The target is a bacterial protein annotated as the addiction module antitoxin RelB.

Target sequence: MNFQVEFRPEVHSDLDRIPKNVQVRIKKAIATRLEIAPQHYGERLRRSLLGLWKLRVGDYRVVYELQNSKVTIWMIAHRKEVYEEIGKRWSKYEH

The binder is a 119-residue nanobody, starting from this sequence: EVKLVESGGGLVQPGGSLRLSCAASGFTYPGLGTGWYRQTPGKQRDLVADIRHSERKAYGDSVKGRFTISRDNTKNTVYLQMNSLKPEDTAVYYCARLGPPSGEFSFYWGQGTQVTVSS

The two are predicted to dock like this:
Amino acid sequence: MNFQVEFRPEVHSDLDRIPKNVQVRIKKAIATRLEIAPQHYGERLRRSLLGLWKLRVGDYRVVYELQNSKVTIWMIAHRKEVYEEIGKRWSKYEH
Amino acid sequence: EVKLVESGGGLVQPGGSLRLSCAASGFTYPGLGTGWYRQTPGKQRDLVADIRHSERKAYGDSVKGRFTISRDNTKNTVYLQMNSLKPEDTAVYYCARLGPPSGEFSFYWGQGTQVTVSS
């Protein structure tokens, strides 16, 4: 594995809203895609979210930061919620 | 056993400084991301600053320019230098380690240290 992945504490609350079977699929997607080639499997986000990427897993999105061969998972949320919610979690801080 | 211990809190006058420490033990992976969060009664914990395993940092708008986060991997300790303290900075400060990809979504928090800024 060429990429190390860590999860922010806020992701714990995100997972509480996600069915267990979906959590298993997301965990597998992180291991088989983000730990391997996050720049290949993900899509860059733009504007106020510059510096973040998203990975599509069914109706869910895994939002992550990729830097120095390291991945930080910022949010896991339903596609309908993710855009608004990641703004609150990422864009209000100076990076 | 994984353990996070905060220290360095206390009572300080406005304009003063404090340095918080978050010492970790039981982790086999130095340099894990670490965040400082703060909480006032009746409110959720808010991120104050963090340093990710990538070395990138984040600061809340209310603390930028006054607070500095740093990491000493030889001591497995993360520091928060807090300068120009204001009464609004009064809170319990918690450190949290960002969980490694061990197959479980595990998150670790310290017990908290009180910071009080008052005349």

The site centers on target residues Q4 to H12, which run from a strand into a helix. Around them lie a helix bearing K27, strands spanning E65 to W74, and the tail from Y93 to H95. Numbering is sequential along each chain, without an antibody scheme. All structures and binding effects here come from computation rather than measurement. Each variant is made from and compared with the best design so far, called the template.

## Variant 1: position 58

In the predictions, A to W at position 58 appears to compromise binding severely. This CDR2 alanine only grazes the target's Y93, E94 and H95. Tryptophan yields no reliable bound structure, perhaps because its rings cannot fit beside that tail.

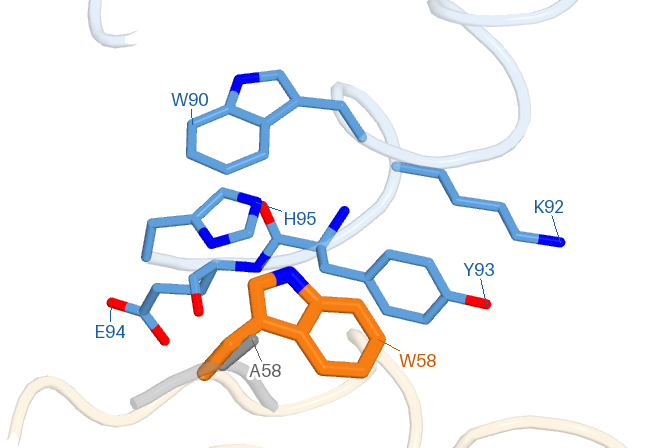
A (gray) to W (orange) at position 58, overlaid on the template's pose, with target residues including Y93, E94 and H95 in blue. Here and below, any dashes link polar atoms that lie close in one sampled model; only those that persist from model to model count as bonds in the text.

## Variant 2: positions 50 and 52

When D to W at position 50 and R to K at position 52 are applied, predicted binding weakens sharply. In the template, these CDR2 residues form salt bridges with target R8 and E65, respectively. The variant cannot be placed with confidence, and either mutation could be responsible.

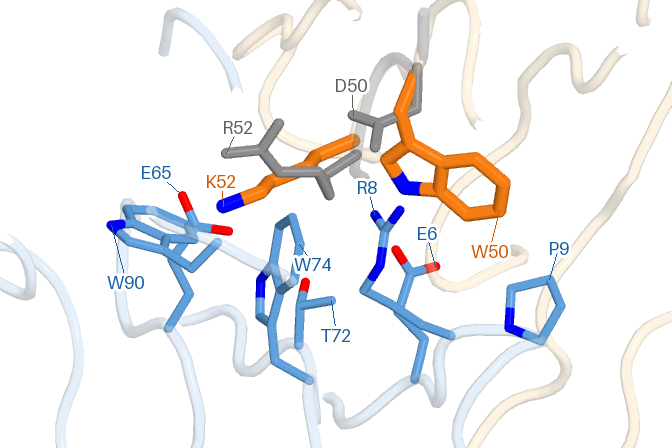
D to W at position 50 and R to K at position 52, overlaid on the template's pose near target R8 and E65.

## Variant 3: position 58

Put simply, A to S at position 58 is predicted to leave the binder sticking about as before. Serine adds a hydrogen bond to target H95, which may merely replace one to water. The template keeps alanine.

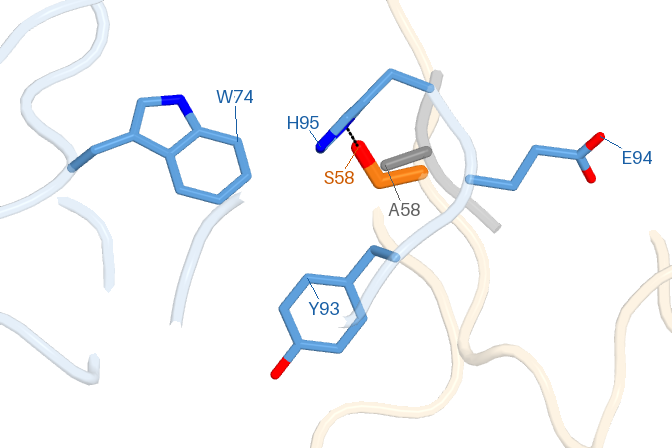
A to S at position 58, beside target Y93, E94 and H95.

## Variant 4: position 53

As modelled, H to F at position 53 appears to damage binding badly. This CDR2 histidine rests against target Q4, V5, E6 and K70, and hydrogen-bonds to target T72 and the V71 backbone. Phenylalanine lacks polar ring atoms, which may explain why no dependable complex emerges.

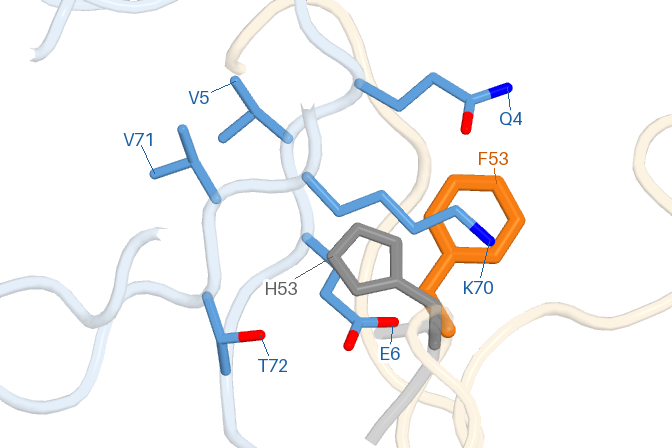
H to F at position 53, among target Q4 to E6 and K70 to T72.

## Variant 5: position 56

With R to K at position 56, binding is expected to weaken greatly. The CDR2 arginine lies against target Q67 and forms a salt bridge with target E65. Lysine keeps the charge yet gives no convincing complex, suggesting that arginine's reach or flat tip matters.

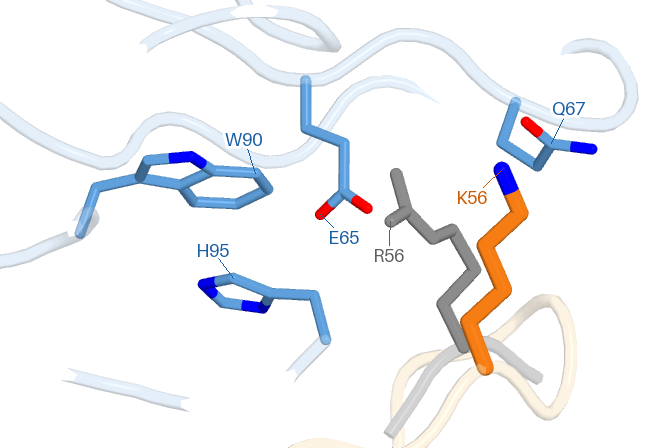
R to K at position 56, overlaid on the template's pose near target E65 and Q67.

## Variant 6: position 98

In short, L to Y at position 98 is predicted to make the binder stick much more tightly. Both CDR3 side chains cover target E6 through P9, while binder F107 loses its contacts with target F7 and R8. The contacts alone do not explain the gain, though a broad ring may fit this surface better. This variant becomes the template.

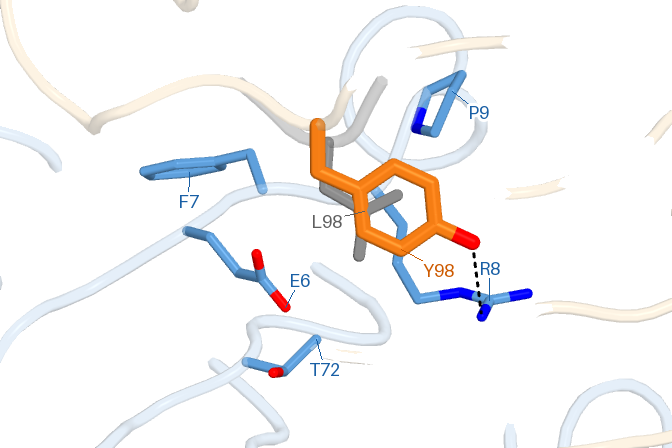
L to Y at position 98, against target E6, F7, R8 and P9.

## Variant 7: position 101

By computation, P to L at position 101 appears to be neutral. The CDR3 proline touches target V5 and F7. Leucine also reaches target I30, A31 and E35 and adds a backbone hydrogen bond with V5. However, binder G103 loses its bond to target K27, possibly offsetting these additions. Proline stays.

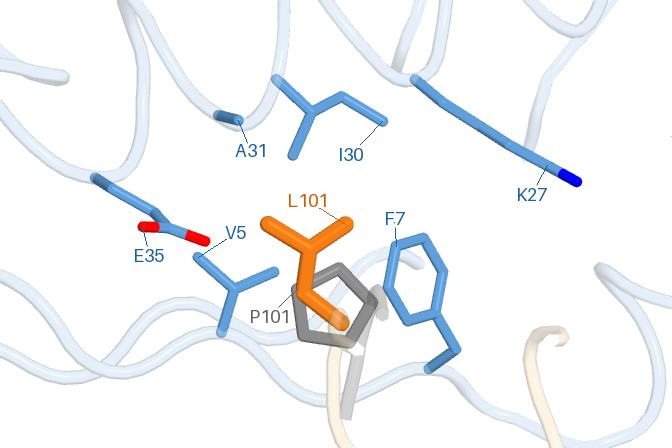
P to L at position 101, near target V5, F7, I30, A31 and E35.

## Variant 8: position 101

When P to N at position 101 is applied, modelled binding persists essentially unchanged. Asparagine touches only target F7, and the bond from binder G103 to target K27 again disappears. The position seems tolerant, and the template stands.

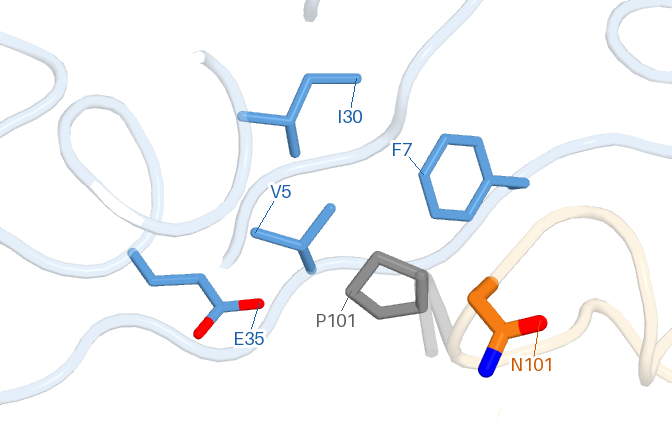
P to N at position 101, near target V5 and F7.

## Variant 9: positions 54 and 103

Together, S to H at position 54 and G to S at position 103 are predicted to make the binder stick far less tightly. In CDR2, histidine keeps serine's contact with target Q67 and hydrogen-bonds to target N68, but neighboring binder H53 loses contacts along target Q4 to E6. In CDR3, position 103 loses its bond to target K27. Disturbing H53 may be the greater cost, though neither mutation is tested alone.

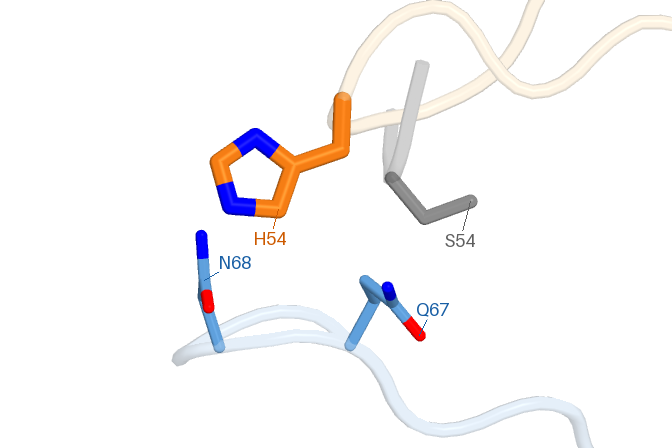
S to H at position 54, with the template overlaid on the new pose beside target Q67 and N68.

## Variant 10: position 52

In the model, R to H at position 52 appears to compromise binding heavily. Arginine pairs with target E65 and lies across target T72 and W74. The shorter, mostly uncharged histidine probably cannot keep that salt bridge, and no trustworthy pose results.

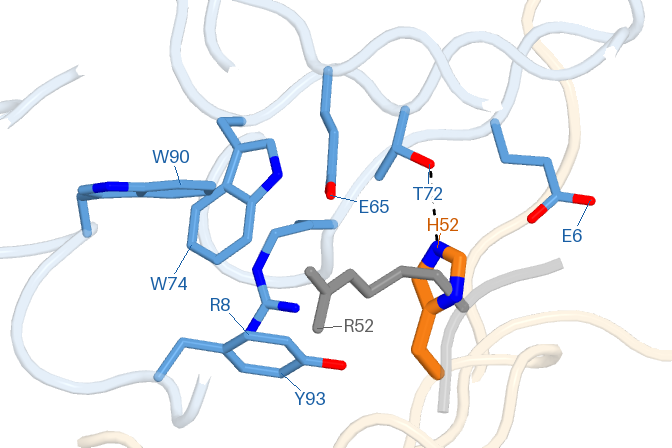
R to H at position 52, near target E65, T72 and W74.

## Variant 11: position 52

With R to N at position 52, binding is expected to fall steeply. Again the binder finds no reliable placement. Polarity alone seems a poor substitute for a long, positive side chain reaching target E65.

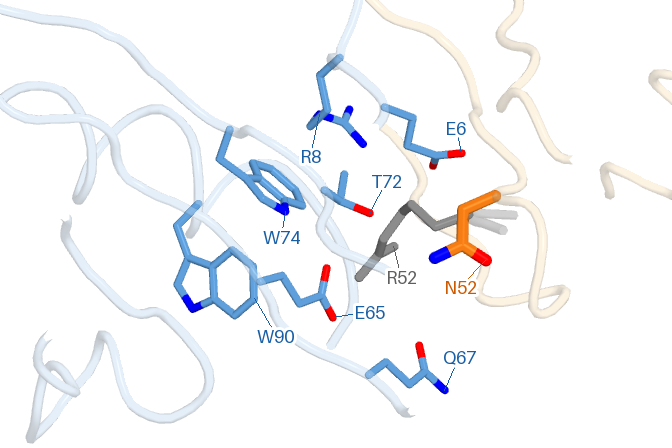
R to N at position 52, near target E65, T72 and W74.

## Variant 12: positions 58 and 105

Put simply, A to S at position 58 with F to W at position 105 makes the predicted grip much tighter. Serine trades packing against target Y93 for a hydrogen bond to H95. In CDR3, tryptophan keeps phenylalanine's contacts with target F7, L15 and K27 and extends to I30 and I76. Binder P101 also gains target I30, and binder F107 regains target F7.

Since serine alone is neutral in variant 3, fuller coverage of this hydrophobic patch is the likelier cause. Both mutations enter the template.

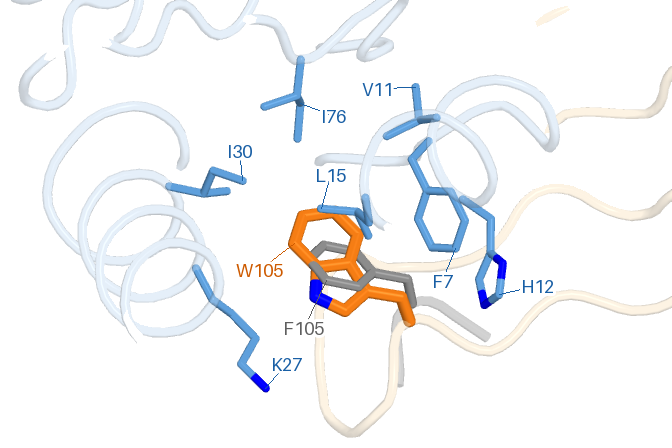
F to W at position 105, among target F7, L15, K27, I30 and I76.

## Variant 13: positions 53 and 105

As computed, H to F at position 53 with W to F at position 105 appears to impair binding greatly. Position 53 loses its hydrogen bonds to target V71 and T72, and position 105 no longer reaches target I76. Both losses plausibly contribute, in keeping with variants 4 and 12.

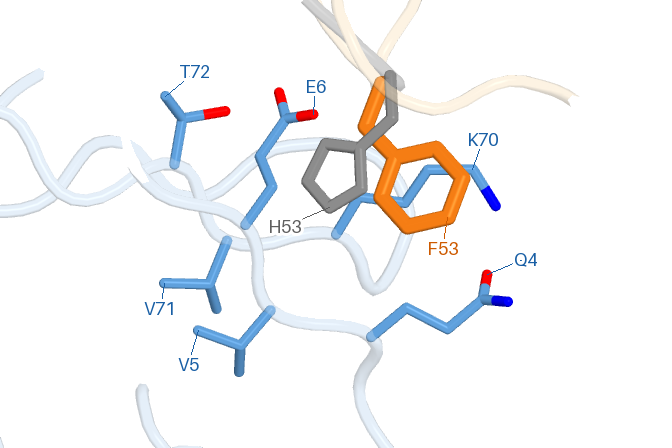
H to F at position 53, near target E6, K70, V71 and T72.

## Variant 14: position 99

When G to D at position 99 is applied, predicted binding weakens drastically. This CDR3 glycine bonds backbone to backbone with target F7. Such a close approach may leave no room for a charged side chain, and the variant has no credible bound arrangement.

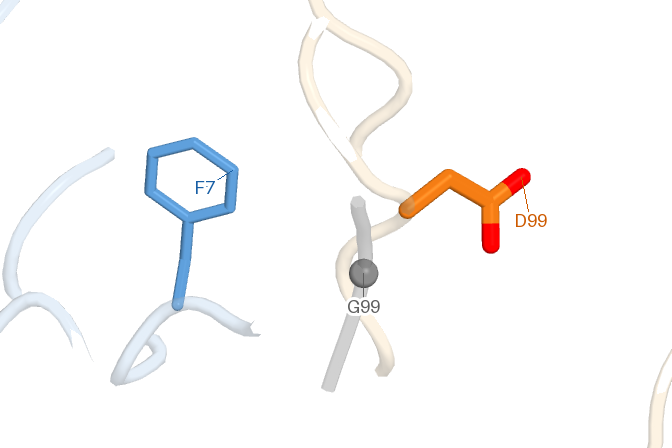
G to D at position 99, beside target F7.

## Variant 15: positions 50 and 107

Combined, D to E at position 50 and F to L at position 107 are expected to make the binder stick less tightly. Glutamate retains the salt bridge to target R8, and the CDR3 leucine still touches target F7, P9 and H12. Binder H53, however, loses its hydrogen bond to target T72. Either mutation may subtly worsen the fit.

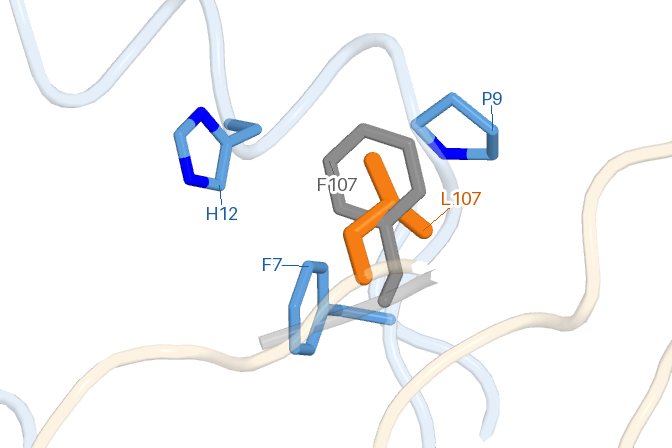
F to L at position 107, against target F7, P9 and H12.

## Variant 16: position 105

In the predictions, W to I at position 105 appears to compromise binding. Isoleucine keeps target F7 and K27 but loses L15, I30 and I76. This patch seems to reward size as well as hydrophobicity.

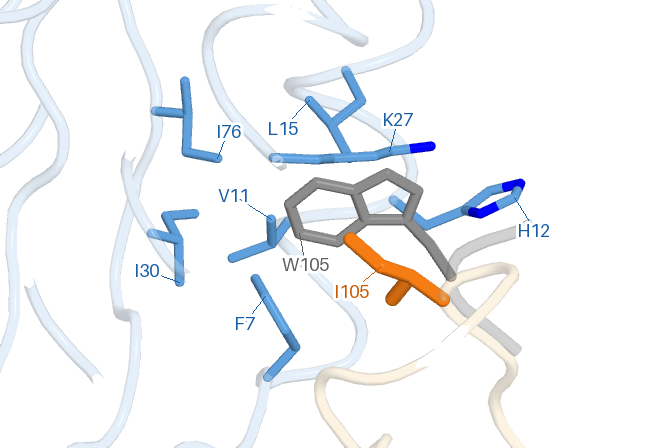
W to I at position 105, among target F7, L15, K27, I30 and I76.

## Variant 17: position 32

With L to D at position 32, modelled binding weakens sharply. The CDR1 leucine only brushes target E6, whereas aspartate puts a negative charge beside that glutamate, and binder G33 loses its backbone bond to it. Repulsion probably outweighs new contacts elsewhere, including a salt bridge from binder K64 to target E94.

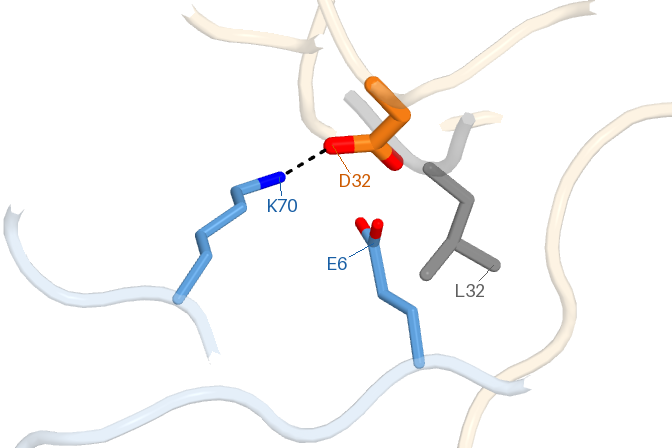
L to D at position 32, near target E6 and K70.

## Variant 18: position 32

In plain terms, L to N at position 32 is predicted to make the binder stick less tightly. Like leucine, asparagine hardly meets target E6, so the contacts do not explain the loss. Leucine may support the loop's shape, with aspartate's charge adding a further penalty in variant 17.

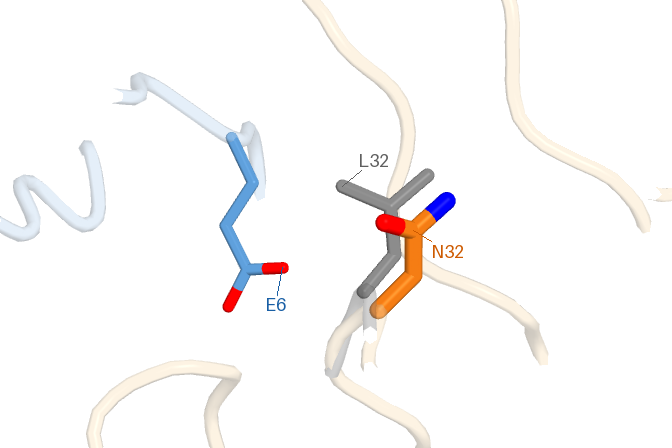
L to N at position 32, beside target E6.

## What this target wants

The best design is variant 12, predicted to bind far better than the start. It carries A to S at position 58, L to Y at position 98 and F to W at position 105.

Final sequence: EVKLVESGGGLVQPGGSLRLSCAASGFTYPGLGTGWYRQTPGKQRDLVADIRHSERKSYGDSVKGRFTISRDNTKNTVYLQMNSLKPEDTAVYYCARYGPPSGEWSFYWGQGTQVTVSS

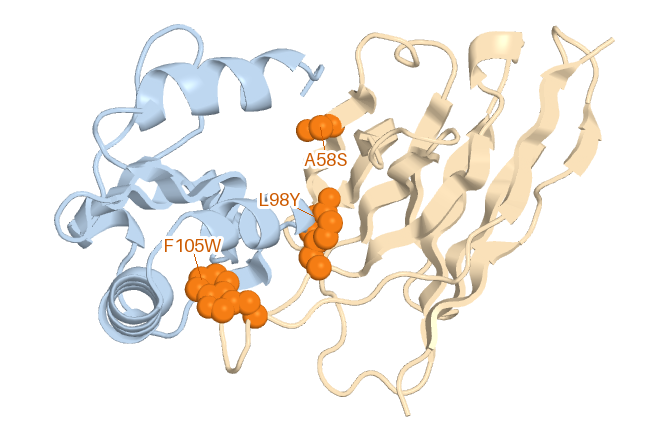
The final complex, with the target pale blue, the binder pale orange and the mutated side chains as orange spheres.

The predictions favor large aromatics in the binder's CDR3: Y98 over target E6 to P9, W105 on the hydrophobic patch around target L15, I30 and I76, and possibly F107 beside target H12. They also favor glycine at 99 for backbone pairing with target F7.

In CDR2 they favor precise polar partners: D50 for target R8, R52 and R56 for target E65, and H53 for target V71 and T72. Binder position 58 suits a small side chain, while 101 tolerates variety.

The changes to avoid in the binder are bulk at 58, aspartate at 99, polar or acidic replacements for L32, and seemingly conservative swaps such as lysine at 56 or phenylalanine at 53.